Minibinder design against a SiaC family regulatory phosphoprotein domain-containing protein from Bacteroidales

Target sequence: MILSPLSHPLHLLPTEDEPEVLLDKESNIFRFTGKSMPEDPGKVFTPVMDWVSEYVKSPNPSTCIEFKMDYYNSSTARFFVEMLELFEDIHGKDSDIKILWYYHVDDVVIQERGEDLQAVISLPFEFIIYT

Starting binder sequence: MIMYKAVIQNARGALFKVISDSFDLVVEFGRHRKRRYLDNGESLDGIAFVVYRFEEGSPDLEELEDIPLTELQ

The two are predicted to dock like this:
């Protein structure tokens, strides 16, 4: 019996220090929200990396990845780069990738983190300002 | 709903794209990028700041501004 290992969405519920993560191929939803400063980064990031590693083998034709972060630490920043590098490998080949970077108008730190991420990742970004 | 999109671009293409329901906020994004370029000692030569207005869900964009980033106050 052959079962697809990526048959279910990944939904990590938010905690005080951990983000909400929703990755759902069928609904075409890829979303990171909230705060990320996990005490055990591997607990949060390994399941996400495993899911993404399988997704990029047979991606949807179009993938829009949304970031609406309130705060995140340097280990999360490094993880975002590592994860997005997997999407760089398929962009314009197996899937058209776009990044939506949301930031609150009063949060210049999150704004600048998105600008800095765009500088090191070869994927198209759109910034969305909310109030 | 009326939305605004600003694009900061050079001859090679878009450097930044930003969207808001507020004209003032997309213009402030342009001011922020100009300030950041200047603080980093980077050139503004050949960089344009373009603002569009559109209705949410519509593919049609109306151009409101197209100026050199150096002229953005």
């Amino acid at each position: 019996m052959i079962l697809s290992p990526l048959s279910h969405p990944l939904h990590l519920l938010p905690t005080e220090d951990e983000p909400e993560v929703l990755l759902d191929k069928e609904s075409n939803i890829f979303r990171f929200t909230g705060k990320s400063m996990p005490e055990d980064p591997g607990k949060v990031f390994t399941p996400v990396m495993d899911w993404v590693s399988e997704y990029v083998k047979s991606p949807n034709p179009s993938t829009c990845i949304e970031f609406k972060m309130d705060y995140y630490n340097s280990s999360t920043a490094r993880f975002f780069v590592e994860m997005l590098e997997l999407f760089e490998d398929i962009h314009g080949k197996d899937s058209d990738i776009k990044i939506l970077w949301y930031y609150h108008v009063d949060d210049v730190v999150i704004q600048e983190r998105g600008e800095d991420l765009q500088a090191v990742i070869s994927l198209p970004f759109e910034f969305i300002i909310y109030t | 709903m009326i939305m605004y999109k600003a694009v900061i671009q050079n001859a090679r293409g878009a450097l930044f794209k930003v969207i808001s329901d507020s004209f003032d906020l997309v213009v402030e994004f342009g001011r922020h990028r100009k300030r950041r370029y200047l603080d980093n000692g980077e050139s503004l030569d050949g960089i344009a700041f373009v603002v569009y207005r559109f209705e949410e869900g519509s593919p049609d964009l109306e151009e409101l501004e197209d100026i050199p980033l150096t002229e953005l106050q």

The site comprised a target strand from Phe125 to Ile129, nearby Tyr103 and Val105, and a helix bearing the acidic Glu112, Glu115 and Asp116. The binder's second strand paired with the target strand, while its first helix offered hydrophobic side chains and two arginines. Below, residues numbered above 100 belong to the target and the rest to the binder. All structures and binding outcomes here are predictions, with no experiments behind them.

The first mutant had tyrosine in place of Arg33, a helix residue that formed a salt bridge with Glu115. Predicted affinity fell sharply from that of the starting design, and no reliable complex was modelled. Tyrosine lacks a positive charge, and its rigid ring probably suited this acidic spot poorly.

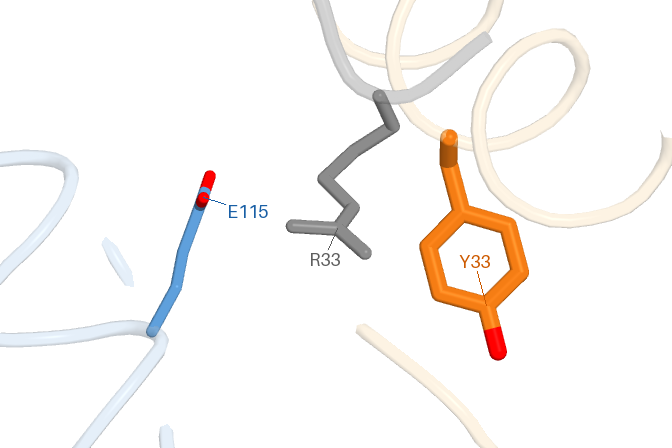
Tyrosine in place of Arg33 near Glu115, with the old side chain gray, the new one orange and target residues blue. Here and below, any dashes link polar atoms that lie close in one sampled model; the text counts only contacts that most of the models share.

Next came valine in place of Ile19 and alanine in place of Ser20, both in the pairing strand. Ile19 had made backbone hydrogen bonds with Phe127 and Ile129, and Ser20 had rested against Ile129. The pair was predicted to impair binding. Those contacts survived, Val19 touched Glu126, and Phe29 gained Tyr103, Val105 and Gln111. However, Phe16 lost Glu115 and Gln118, and Leu25 lost Val105, suggesting an unfavorable shift in packing.

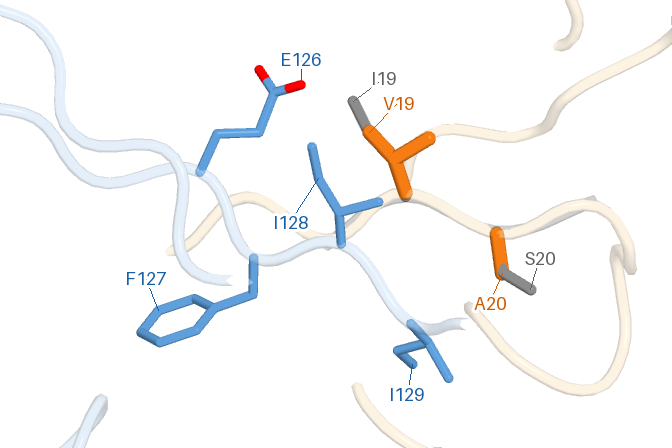
Valine in place of Ile19 and alanine in place of Ser20, with target residues Glu126 to Ile129.

Another mutant put tyrosine in place of Leu25 and lysine in place of Phe29. From the helix, Leu25 had packed against Val105 and Ile129, and Phe29 against Phe127. These changes were predicted to destabilize the complex severely, leaving its arrangement uncertain. A charge among hydrophobic residues could have been costly, as could tyrosine's bulk.

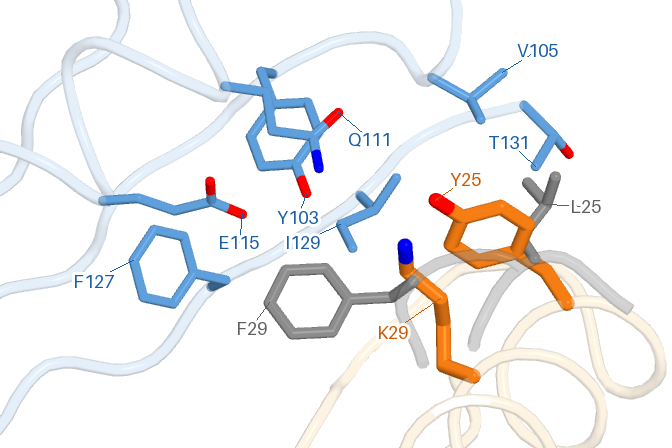
Tyrosine in place of Leu25 and lysine in place of Phe29, with target residues including Val105, Phe127 and Ile129.

Methionine in place of Ile19, the backbone partner of Phe127 and Ile129, was combined with leucine in place of Phe29, which lay against Phe127. Predicted affinity dropped steeply, with no dependable binding position. Both replacements were hydrophobic, so shape may have mattered: methionine lacks the branching that favors strands, and leucine lacks an aromatic face.

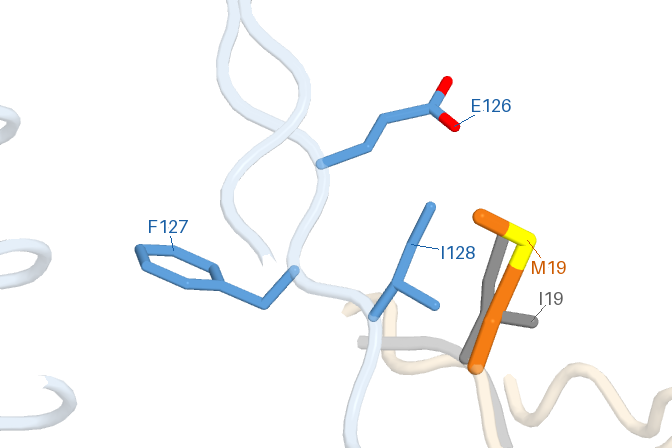
Methionine in place of Ile19, with Glu126, Phe127 and Ile128.

Isoleucine was then tried in place of Arg36, which had packed on Glu112 and formed salt bridges with Glu115 and Asp116. This was predicted to impair binding greatly, and the binder could not be placed with confidence. A short hydrophobic side chain presumably left the acidic cluster without a charged partner.

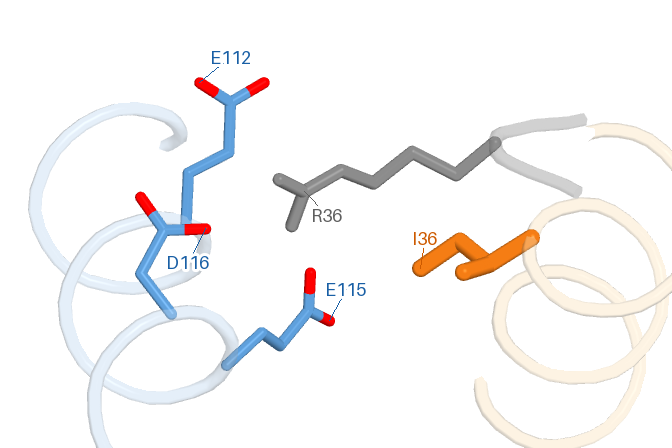
Isoleucine in place of Arg36, with Glu112, Glu115 and Asp116.

The following mutant carried arginine in place of Lys17 and leucine in place of Arg36. Lys17, in the strand, had touched Glu126 and bonded to the Phe127 backbone, while Arg36 had engaged the acidic helix. The complex was predicted to be strongly destabilized, and no clear arrangement emerged. Losing Arg36 was a plausible cause, given the isoleucine result, although Arg17 may have contributed.

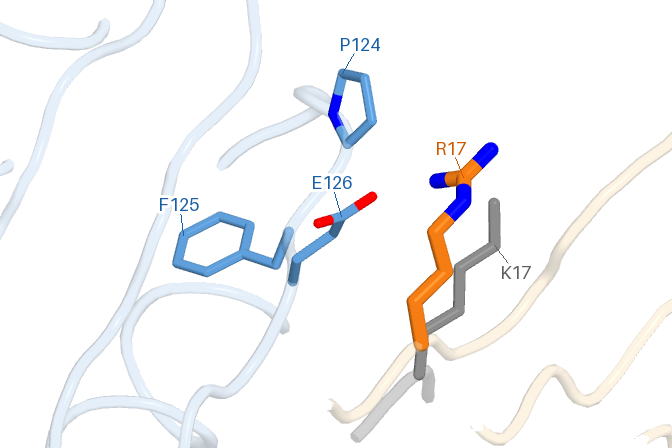
Arginine in place of Lys17, with Pro124, Phe125 and Glu126.

Methionine in place of Ser20 came with phenylalanine in place of Val26. Ser20 had contacted Ile129, which Val26 only grazed from the helix. Predicted affinity fell a long way, and the modelled placement was unreliable. Both new side chains were larger and may have crowded the space around Ile129.

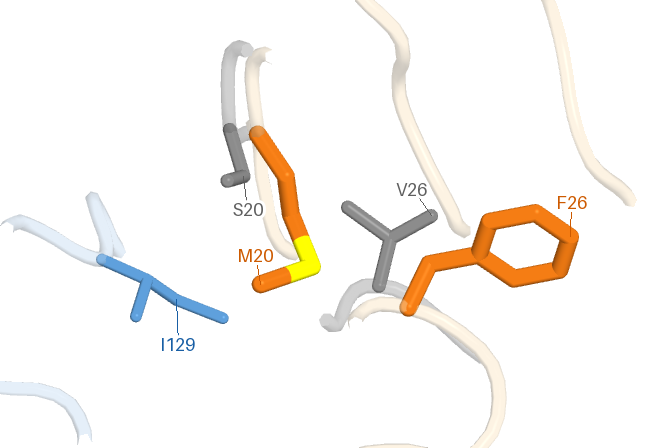
Methionine in place of Ser20 and phenylalanine in place of Val26 near Ile129, overlaid on the earlier design's pose.

Glutamate was put in place of Val18, a strand residue nestled against Phe127 and Ile129. The change was predicted to impair binding severely and gave no trustworthy complex. It likely pushed a negative charge into a close hydrophobic contact, away from water.

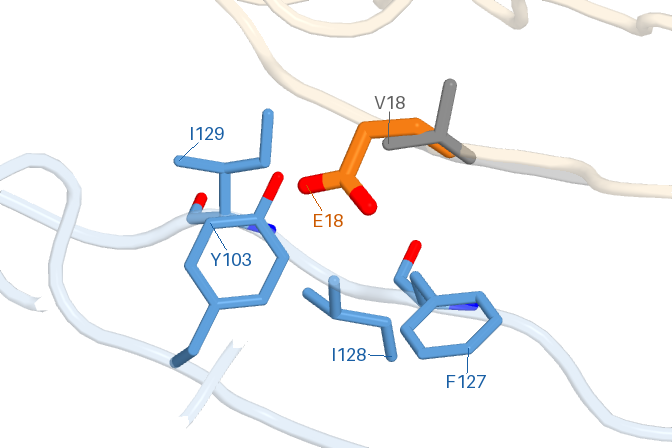
Glutamate in place of Val18, overlaid on the earlier design's pose, with Tyr103 and Phe127 to Ile129.

One mutant had glutamine in place of both Leu25, which contacted Val105 and Ile129, and Arg36, the partner of Glu115 and Asp116. It was predicted to destabilize the complex greatly, with the binder's position left unresolved. Neutral glutamine cannot form salt bridges, which might have sufficed as a cause, so its effect at position 25 remained unknown.

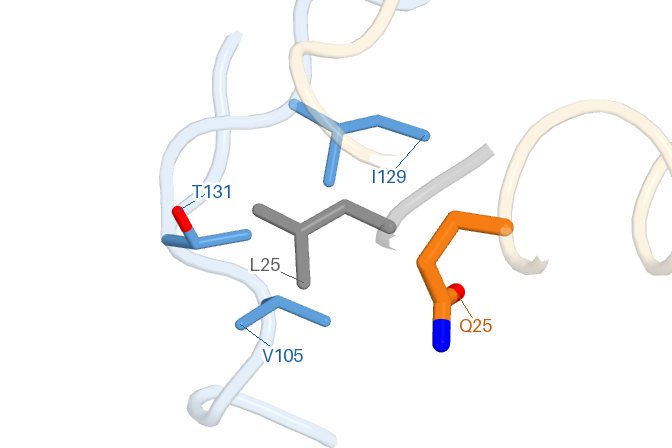
Glutamine in place of Leu25, with Val105, Ile129 and Thr131.

Leucine in place of Val18 again altered the side chain lying against Phe127 and Ile129. Predicted affinity fell heavily, and no convincing complex was obtained. Together with the glutamate result, this suggested that hydrophobicity was not enough and that the position needed valine's compact, strand-favoring shape.

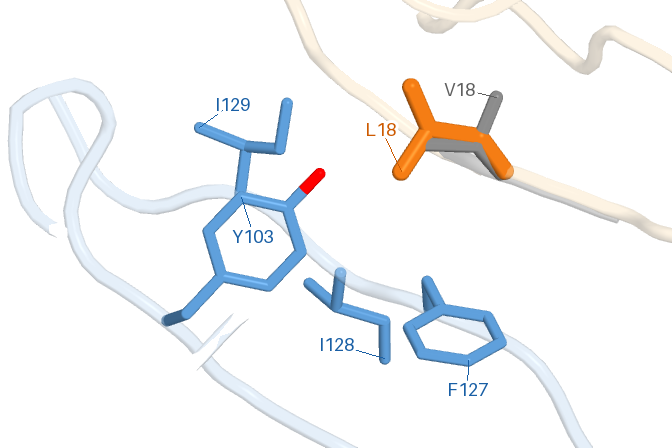
Leucine in place of Val18, with Tyr103 and Phe127 to Ile129.

Arginine was tried in place of His32, a helix residue that packed against Gln111 and Glu112 and hydrogen-bonded to Glu115. Predicted affinity was essentially unchanged, and the starting design remained the best so far. Arg32 kept Gln111 and formed a salt bridge with Glu115 but left Glu112. Meanwhile Phe29 lost Phe127 and Arg36 lost its bridge to Asp116, so gains and losses may have cancelled.

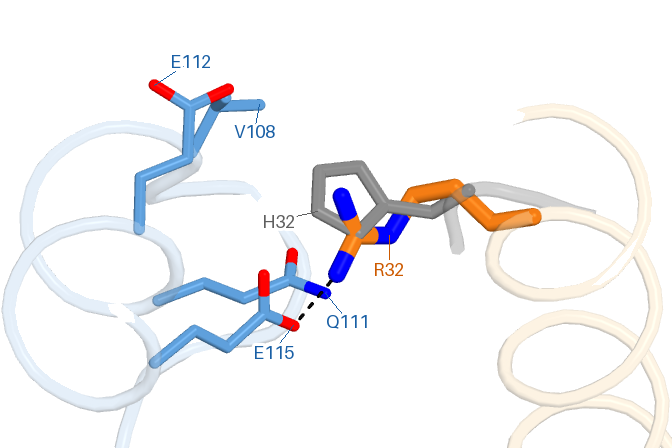
Arginine in place of His32, with Val108, Gln111, Glu112 and Glu115.

Glutamate in place of Arg33 reversed the charge of a residue paired with Glu115. This was predicted to impair binding drastically, and the model offered no firm placement. Repulsion between the glutamates was the likely reason.

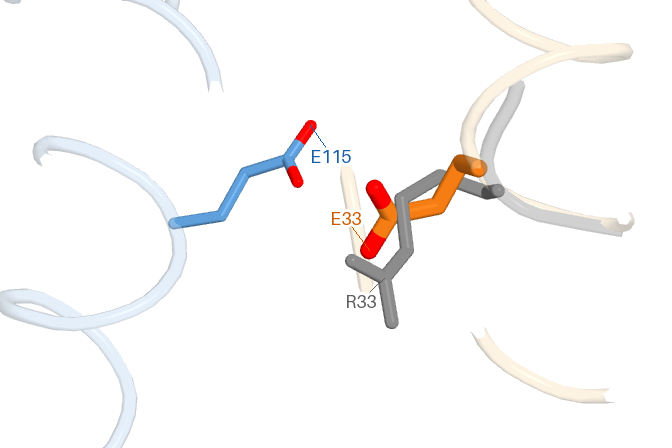
Glutamate in place of Arg33 near Glu115, overlaid on the earlier design's pose.

The next change was histidine in place of Leu25, the helix residue against Val105 and Ile129. It was predicted to improve binding greatly, and this mutant became the best design so far. His25 kept both contacts, while Phe29 gained Tyr103 and His32 gained a hydrogen bond to Glu112. The small, flat ring may have seated the helix better, although the contacts did not fully explain so large a gain.

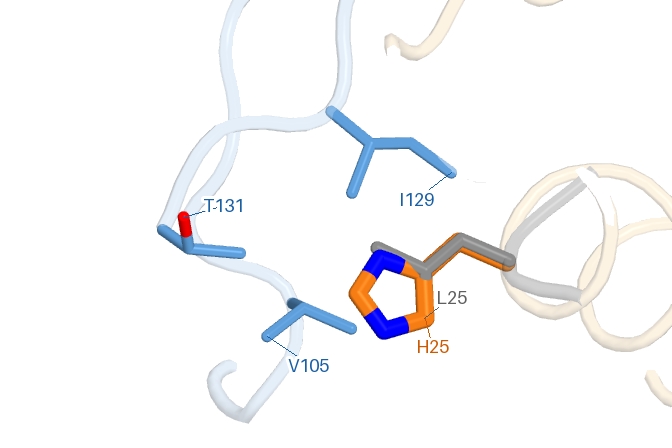
Histidine in place of Leu25, with Val105, Ile129 and Thr131.

With His25 retained, arginine in place of Lys17 was paired with asparagine in place of Arg33. Lys17 had touched Glu126 and bonded to the Phe127 backbone, and Arg33 had packed against and salt-bridged Glu115. Predicted affinity fell relative to the best design so far. Arg17 kept only the backbone pairing, and Asn33 hydrogen-bonded to Glu115. Lys5 lost its salt bridge with Glu126, His32 its hydrogen bond to Glu112, and Arg36 its packing there. Weaker charge pairing was a likely cause, though neither change was isolated.

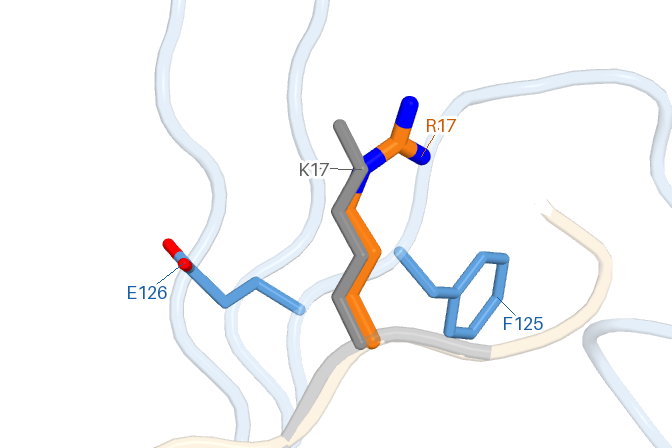
Arginine in place of Lys17, with Phe125 and Glu126.

Also on the His25 design, threonine was put in place of Lys17, beside Glu126 and Phe127, and arginine in place of Asp66, a fourth-strand residue with no lasting target contact. The pair was predicted to stabilize the complex and was carried forward. Thr17 kept the old contacts and Arg66 stayed off the interface, while Lys5 and Ile19 lost contact with Glu126. The contacts did not explain the gain. Threonine's preference for strands or a less negative binder might have helped.

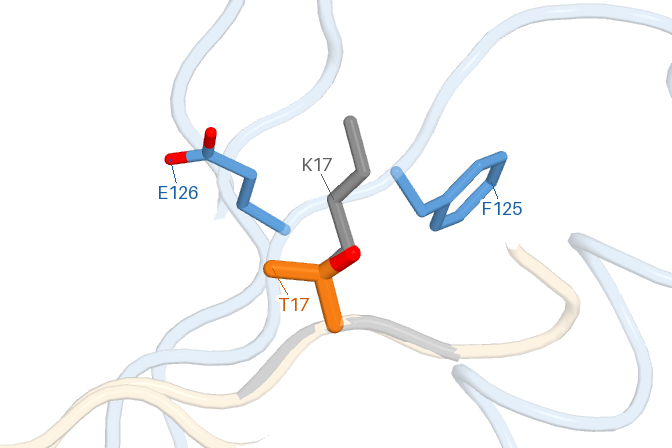
Threonine in place of Lys17, with Phe125 and Glu126.

That design then received asparagine in place of Ser20, which touched Ile129, and serine in place of Arg36, which reached Glu112, Glu115 and Asp116. Binding was predicted to be badly impaired, with no credible complex. Serine was probably too short and neutral for the acidic cluster, and asparagine's share was unknown.

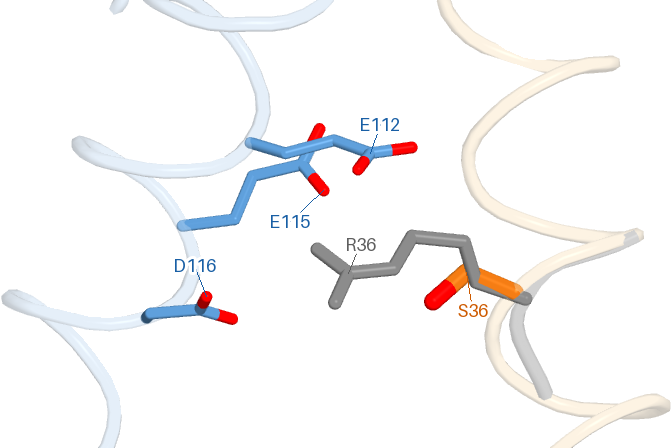
Serine in place of Arg36, overlaid on the earlier design's pose, with Glu112, Glu115 and Asp116.

The best design overall carried Thr17, His25 and Arg66. Its interface was modelled confidently, and its predicted affinity was far above that of the starting design.

Final binder sequence: MIMYKAVIQNARGALFTVISDSFDHVVEFGRHRKRRYLDNGESLDGIAFVVYRFEEGSPDLEELERIPLTELQ

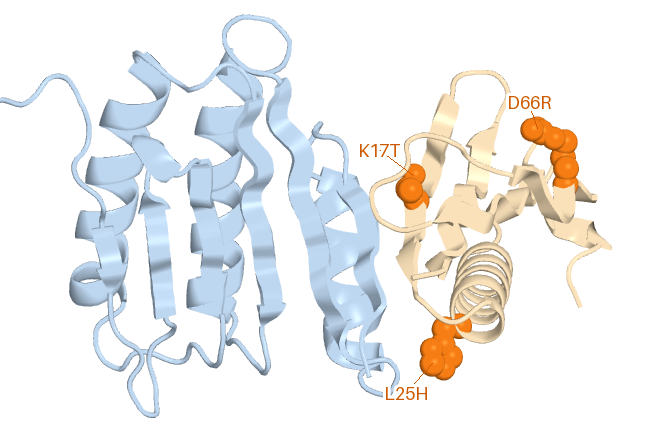
The final complex, with the target pale blue, the binder pale orange and side chains differing from the start as orange spheres.

The predictions favored a binder strand whose backbone paired with Phe127 and Ile129 through positions 17 and 19, with Leu15 and Phe16 reaching Gln118. On the hydrophobic patch they favored compact valine at 18 and histidine at 25, alongside Phe29 against Tyr103 and Phe127. Threonine at 17 was favored only in company with Arg66. Against the acidic helix they favored long, positive arginines at 33 and 36, while position 32 accepted either histidine or arginine as a polar partner for Glu115.

The predictions argued against removing either of those arginines and against a longer or charged side chain at 18. Replacing Ile19 or Phe29 and enlarging Ser20 or Val26 also looked unfavorable, although those changes were tested only in pairs.